A phenylalanine at the start of a helix sat in the middle of the site, with leucines and an isoleucine nearby and lysines, asparagines and other polar residues around them. The target was an ArsC/Spx/MgsR family protein from Lactococcus, and the design was a 76-residue minibinder. Every structure and binding effect described here was predicted by computation, not measured.

Target sequence: MMKIFYRASCASSKKALAWFRSHDIEIEAIRIGEITHKDLIQILSLSENGVFDIVKRSNSVAADENNKHREKLNNMKFNEALVYLKGHPALLATPIILDPTKCLIGFNSEQIRQFIPIKHRKSLR

Starting binder sequence: QLTEREKFSEFAKRLFRYARIYMEERGRDPDADGEEYDDLEDEAEELFERGNIDLDDPNQDERARRFVEDFFRRRQ

A model of the two together, with the target as the first chain:
């Protein structure tokens, strides 16, 4: 089952949700605050850039705070990072698009195509 | 080139992928227990501190796979 974790006010989240809708691709849309411990294990074990991608970018005013969080997380072991992110869901970048084998953080119009199911492509005549 | 810490981070990600595959092949849920990844990382860090990690070495992949297999066998 594919999942997308999002924020309603996030422009990239809106783009990703609209993309899946426009392609008639079924995906479970979950507000970022509802992310589970199990979801975070999956995201952390699949993420190619780890906490660098998982922690949201911020404007220059909050940049020092987010960099402190990134540095702290970068020094944590897997389970410590997991617990920290679960306790600070506001730090998480959105959207997070997830299936059993892959994870995409952020909207990327080229990379998001990897989530088109082969069965679904054949049915779109 | 990558720093020593960046090399370890790349190695750890490779171990996590092998651990997921190992668990899936045996009907285990790879997302059930974050502490198992933590323990795997701890044991890998000891090996890394000995200077035995080279990401460009094809034998390093085989060592990583064998390391993960041994890790799970010891914990049965």
């Amino acid at each position: 089952m594919m999942k997308i974790f999002y924020r309603a006010s996030c422009a990239s989240s809106k783009k990703a949700l609209a993309w899946f809708r426009s392609h008639d691709i079924e995906i479970e849309a979950i507000r970022i605050g509802e992310i589970t411990h199990k979801d975070l294990i999956q995201i952390l074990s699949l993420s190619e850039n780890g906490v660098f991608d998982i922690v949201k970018r911020s404007n220059s005013v909050a940049a020092d705070e987010n960099n402190k969080h990134r540095e702290k997380l970068n020094n944590m072991k897997f389970n410590e990072a997991l617990v920290y992110l679960k306790g600070h869901p506001a730090l998480l970048a959105t959207p997070i698009i997830l299936d059993p084998t892959k994870c995409l953080i952020g909207f990327n119009s080229e990379q998001i195509r990897q989530f088109i199911p082969i069965k679904h492509r054949k049915s779109l005549r | 080139q990558l720093t020593e810490r960046e090399k370890f981070s790349e190695f750890a990600k490779r171990l996590f992928r092998y651990a997921r595959i190992y668990m899936e092949e045996r009907g285990r849920d790879p997302d059930a227990d974050g502490e198992e990844y933590d323990d795997l990382e701890d044991e890998a860090e000891e090996l890394f501190e000995r200077g035995n990690i080279d990401l460009d070495d094809p034998n390093q992949d085989e060592r990583a796979r064998r390391f993960v297999e041994d890790f799970f066998r010891r914990r049965q």

That phenylalanine was the target's Phe78, and the binder's Phe16 and Tyr37 both rested against it. From the binder's first helix, Lys13 and Arg20 reached the target around Ser45 to Glu48. The loop that followed faced the target's Lys38, Ile41 and Gln42, and the acidic second helix lay along its Lys77 to Asn79. Each mutant was made from the current lead, initially this starting design, and compared with it. All replacements were in the binder.

K13H strengthened the modelled interaction. In the first helix, Lys13 had leaned on the target's Glu48 and hydrogen-bonded to its backbone. His13 instead bonded to the backbone of the target's Leu44 and Ser47 and lay against Gly50, while the binder's Glu35 lost touch with the target's Asn79. A compact ring with polar nitrogens probably suited the exposed backbone where this target helix ended. The mutant became the current lead.

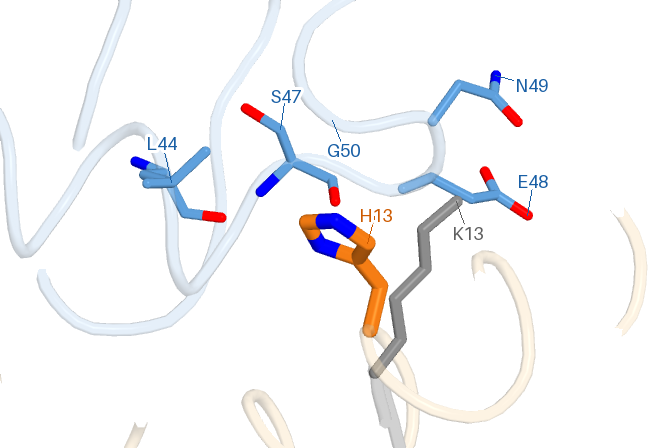
K13H beside the target's Leu44 and Ser47 to Gly50, with the old side chain in gray, the new one in orange and target residues in blue. These views use one predicted model apiece and draw its polar contacts as dashes; the discussion ignores those that don't recur across predictions.

With D29E, the modelled interaction became much weaker. Asp29, in the binder's loop, had formed a salt bridge with the target's Lys38, but the mutant could not be placed reliably on the target. Glutamate keeps the charge and adds a methylene, so the loop may have depended on the exact reach or backbone preferences of aspartate.

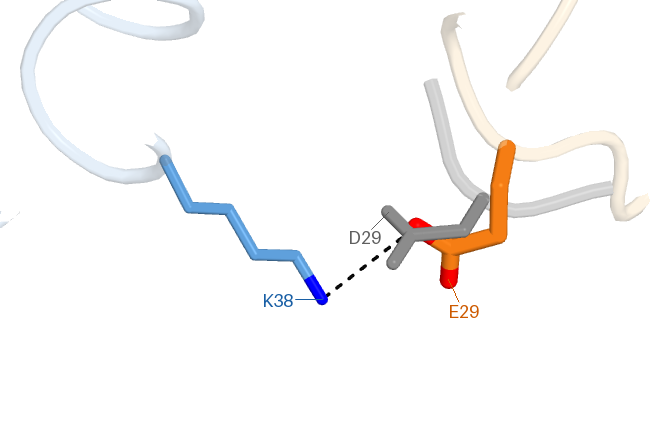
D29E and the target's Lys38.

R20Q also brought a steep fall in predicted binding. Arg20, on the first helix, had hydrogen-bonded to the target's Ser45 and the backbone of Pro100 while lying against Ser45 and Leu46. No trustworthy complex emerged with glutamine, which is shorter, uncharged and plausibly unable to span those partners.

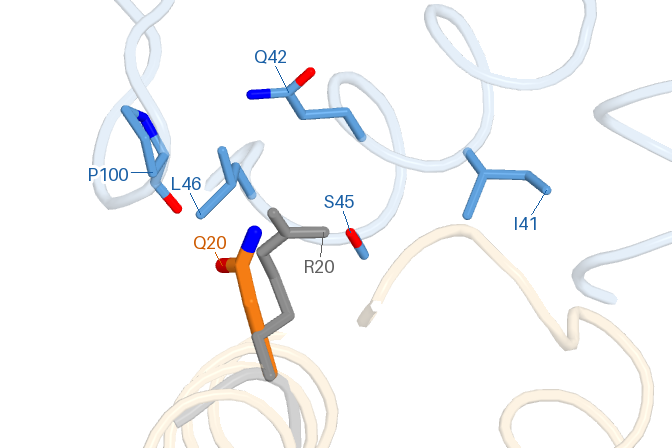
R20Q laid onto the earlier design's pose, near the target's Ser45, Leu46 and Pro100.

D42A made the computed interaction stronger and was carried forward. Asp42, in the second helix, had formed a salt bridge with the target's Lys77, which alanine only grazed. The contacts did not explain the gain. Alanine favors helices, and an exposed salt bridge often contributes little, so the exchange may have benefited this very acidic helix.

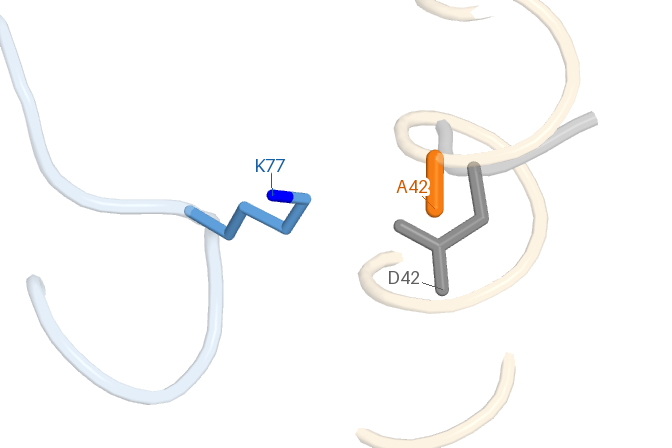
D42A and the target's Lys77.

The modelled interaction weakened with D38I. Asp38, a turn earlier in the second helix, had nestled against the target's Phe78 and Asn79 and hydrogen-bonded to the backbone of both. Isoleucine kept only a nonpolar contact with Asn79. Backbone amides at the start of a helix lack partners within it, and a hydrocarbon side chain cannot supply one, which was the likely cost.

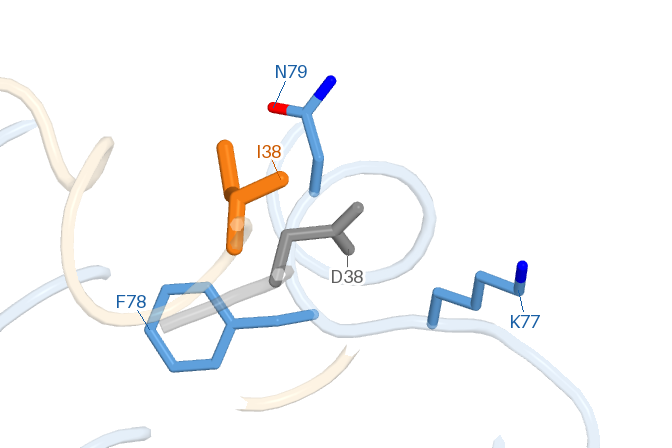
D38I beside the target's Lys77, Phe78 and Asn79.

H13D left predicted binding far weaker. His13 had bonded to the backbone of the target's Leu44 and Ser47 and touched Leu44 and Gly50, whereas the aspartate mutant had no dependable binding mode. The end of a helix presents carbonyl oxygens, to which histidine or lysine can donate hydrogen bonds. A carboxylate cannot, and the target's nearby Glu48 may also have repelled it.

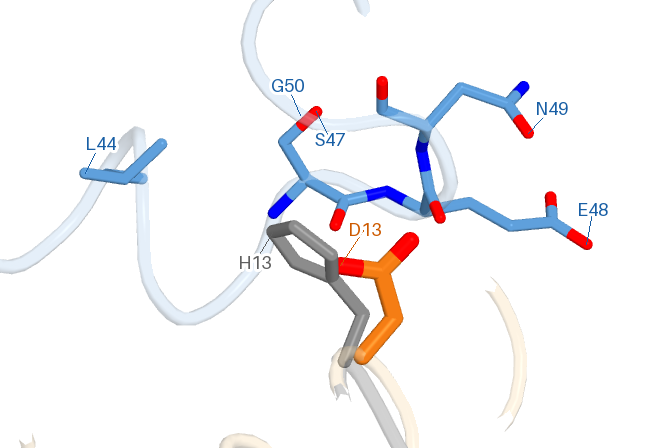
H13D laid onto the earlier design's pose, near the target's Leu44 and Ser47 to Gly50.

For E41D, the modelled interaction was again much weaker. Glu41 had reached from the second helix to hydrogen-bond with the backbone of the target's Phe78, and shortening it left the binder's position uncertain. Aspartate may have fallen short of that backbone, and it is also less favorable within a helix.

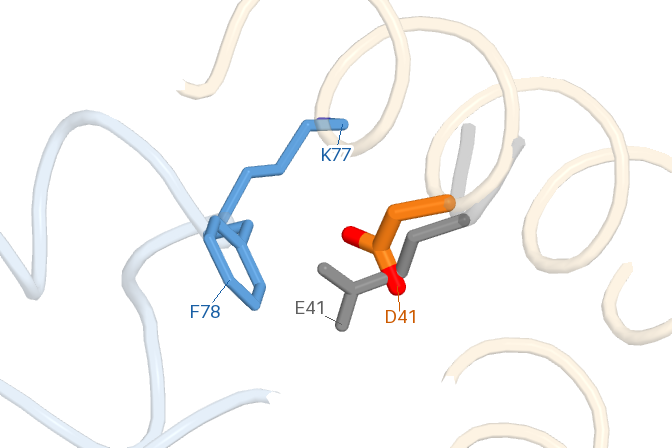
E41D laid onto the earlier design's pose, near the target's Lys77 and Phe78.

D38L sharply reduced the predicted strength of binding. In place of the bonds from Asp38 to the backbone of the target's Phe78 and Asn79, there was no credible pose to inspect. Leucine resembles aspartate in its branching but has no oxygen, which supported the inference that this position needed a hydrogen-bond acceptor.

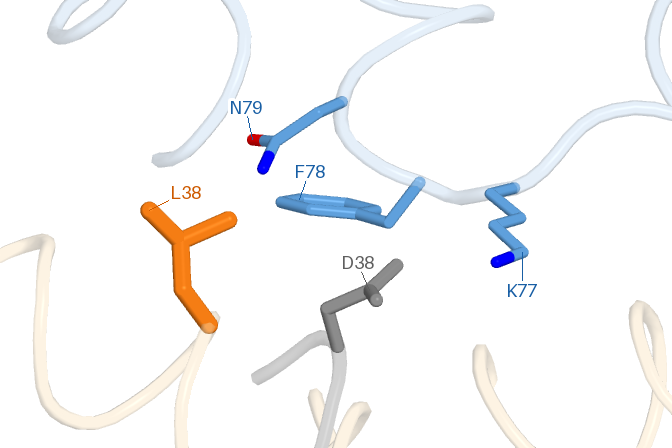
D38L beside the target's Lys77, Phe78 and Asn79.

H13Y weakened the modelled interaction greatly. Tyrosine lay against the target's Leu44, Asn49 and Gly50 but lost the bonds that histidine had made to the backbone of Leu44 and Ser47. New contacts elsewhere, from the binder's Arg20 to Gln42 and from its Asp31 to Ile41 and Gln42, did not compensate. A ring alone was apparently insufficient without a well-placed hydrogen-bond donor.

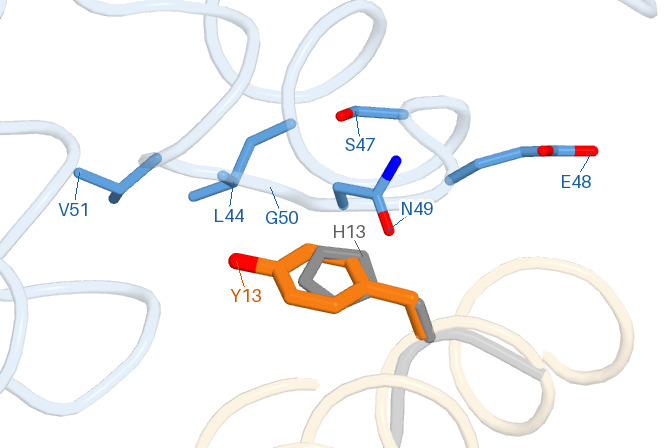
H13Y with the target's Leu44 and Ser47 to Val51.

G34S gave a stronger modelled interaction, and this mutant took over as the current lead. Gly34, early in the second helix, had only brushed the target's Ile41, Phe78, Asn79 and Leu82. Serine settled against Ile41 and Phe78 and hydrogen-bonded to Asn79. It seemed to fill a small gap while offering its hydroxyl to the polar rim.

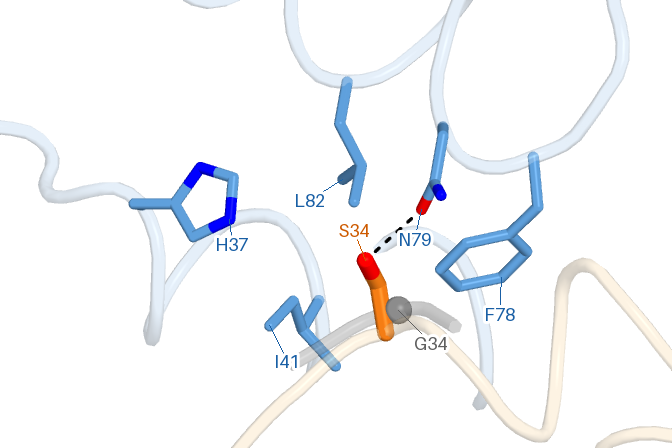
G34S among the target's Ile41, Phe78, Asn79 and Leu82.

Predicted binding dropped heavily with S9N. Ser9, in the first helix, had scarcely touched the target's Asn74, and the same was true of asparagine. These contacts offered no explanation for so large a loss.

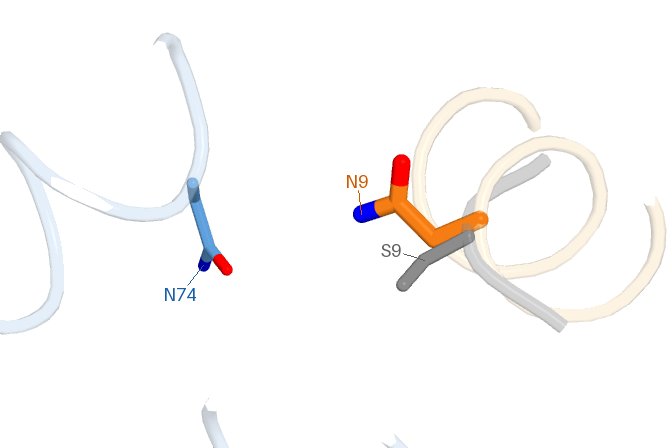
S9N and the target's Asn74.

Together, R20Q, E24F, D38V and E41Q made the modelled interaction far weaker. The binder's Arg20 had bonded to the target's Ser45 and Pro100, its Glu24 had skimmed Pro100, and its Asp38 and Glu41 had engaged the backbone around Phe78. The mutant found no convincing placement. R20Q had been damaging alone and could have been enough, so little could be concluded about the other replacements.

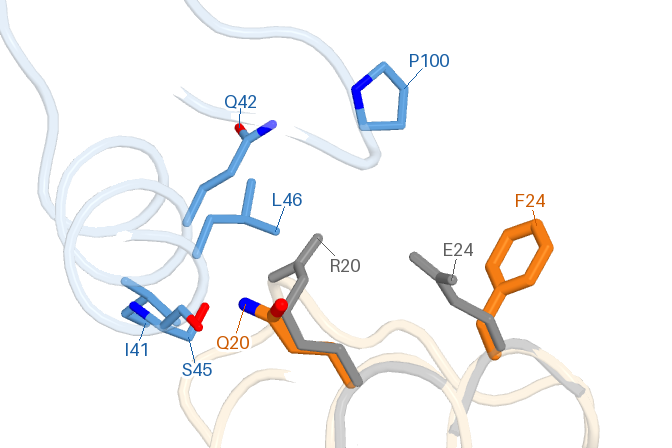
R20Q and E24F laid onto the earlier design's pose, near the target's Ser45, Leu46 and Pro100.

The combination of R17K, R20A, P30K and D31T produced a much weaker computed interaction, with no reliable pose. The binder's Arg17 had been in marginal contact with the target's Ser45 and Leu46, as had its Pro30 with Ile41, while its Asp31 had rested on Lys38 and Gln42. Alanine could not reproduce the hydrogen bonds of Arg20, and removing a proline may have loosened the loop, but no replacement could be singled out.

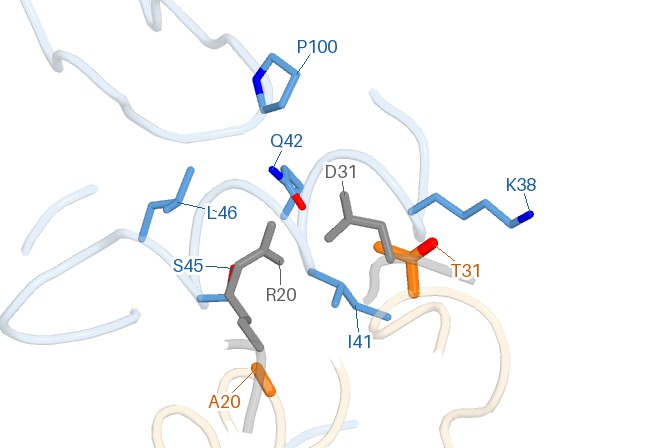
D31T and R20A near the target's Lys38, Gln42, Ser45, Leu46 and Pro100.

The modelled interaction grew stronger with E45Q, which was kept. By then the binder's Glu45, in the second helix, only grazed the target's Lys77, and glutamine made no lasting target contact. The gains appeared on the first helix, where Glu6 and Ser9 met the target's Phe52 and Ser9 bonded to the backbone of Asn49. Removing a charge may have let the binder settle differently, though the link was unclear.

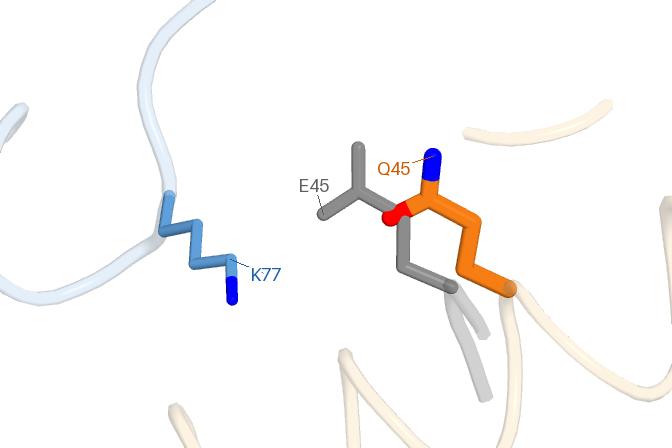
E45Q and the target's Lys77.

R5K, D29S, D33N and D38N jointly caused a large loss of predicted binding. The binder's Arg5 had lain on the target's Phe52, Asp29 had paired with Lys38, Asp33 had brushed Ile41, and Asp38 had bonded to the backbone of Phe78 and Asn79. The new complex was too uncertain to interpret. Losing the loop's salt bridge was one possible cause, but several charges had been removed at once.

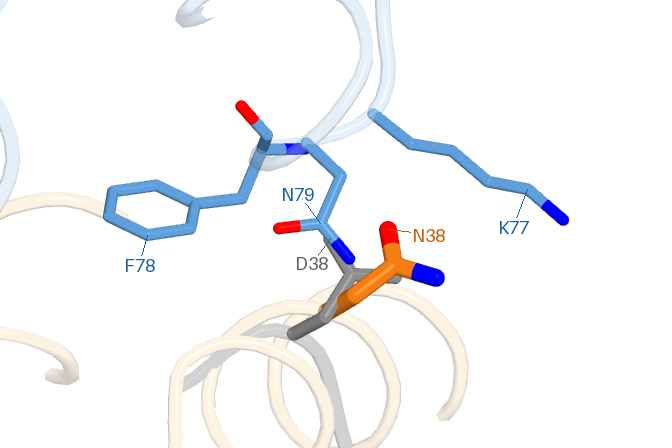
D38N beside the target's Lys77, Phe78 and Asn79.

A mutant carrying F16M, D31N, D38T and A42D strengthened the modelled interaction and became the current lead. Met16 lay against the target's Ser45 and Phe78, as phenylalanine had. Asn31 preserved the loop's contacts with Lys38 and Gln42 and added a hydrogen bond to Gln42. Thr38 kept the bond to the backbone of Asn79 but not that to Phe78, and the returning Asp42 restored the salt bridge with Lys77.

Elsewhere, the binder's Glu10 gained a backbone hydrogen bond to Asn49. Its His13 reached Phe78 but let go of Ser47 and Glu48, and its Ser34 lost the hydrogen bond to Asn79. No single replacement could take the credit. Still, threonine has an oxygen that isoleucine and leucine lack, consistent with a need for an acceptor at position 38. The return of Asp42 suggested that the earlier gain from alanine might have depended on its neighbors.

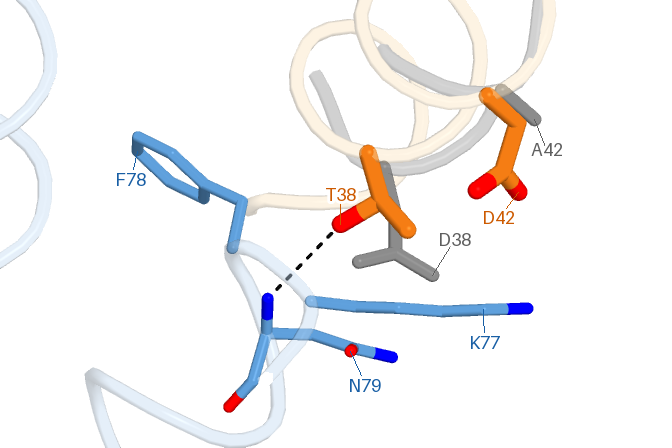
D38T and A42D beside the target's Lys77, Phe78 and Asn79.

S34Y made the modelled interaction far weaker. Ser34 had fitted against the target's Ile41, Phe78 and Asn79, and with tyrosine the binder had no well-defined pose. A space that accepted glycine and favored serine was probably too shallow for a large ring.

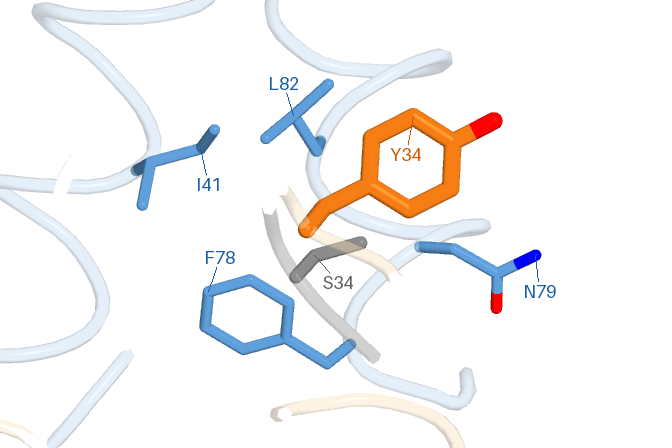
S34Y among the target's Ile41, Phe78, Asn79 and Leu82.

The best design overall carried K13H, F16M, D31N, G34S, D38T and E45Q, with position 42 back at aspartate. Its interface was confidently modelled, and its predicted interaction was much stronger than that of the starting design.

Final binder sequence: QLTEREKFSEFAHRLMRYARIYMEERGRDPNADSEEYTDLEDEAQELFERGNIDLDDPNQDERARRFVEDFFRRRQ

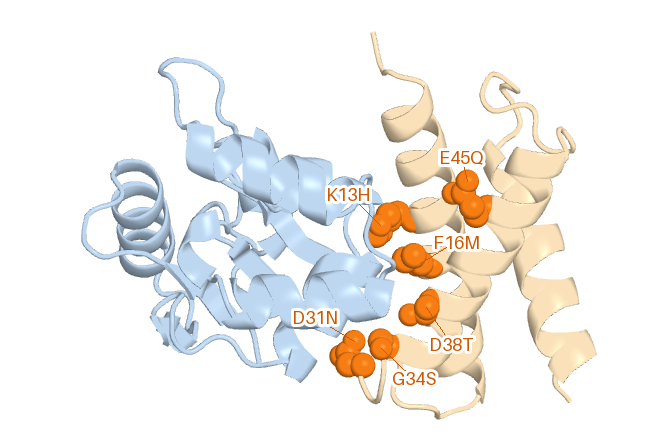
The whole final complex, with the target in pale blue, the binder in pale orange and side chains that differ from the start as orange spheres.

The predictions favored a binder that covered the target's Phe78 and Ile41 and supplied partners for the exposed backbone around them. Met16 and Tyr37 provided much of the cover, with a small serine at position 34. His13 bonded to the backbone of the target's Leu44, and the long Arg20 linked Ser45 and Pro100. On the other side, the target's backbone at Phe78 and Asn79 suited glutamate at binder position 41 and an oxygen-bearing side chain, aspartate or threonine, at 38.

At the edges, the favored design paired Asp29 with the target's Lys38, set Asn31 against Gln42, and laid the start of the first helix on Asn49 and Phe52. Charge pairing with the target's Lys77 appeared optional. The predictions disfavored aspartate or tyrosine at binder position 13, asparagine at 9, bulk at 34, purely hydrophobic side chains at 38, and shortening Arg20. Even swapping aspartate and glutamate at 29 or 41 was costly, suggesting that reach mattered as well as charge.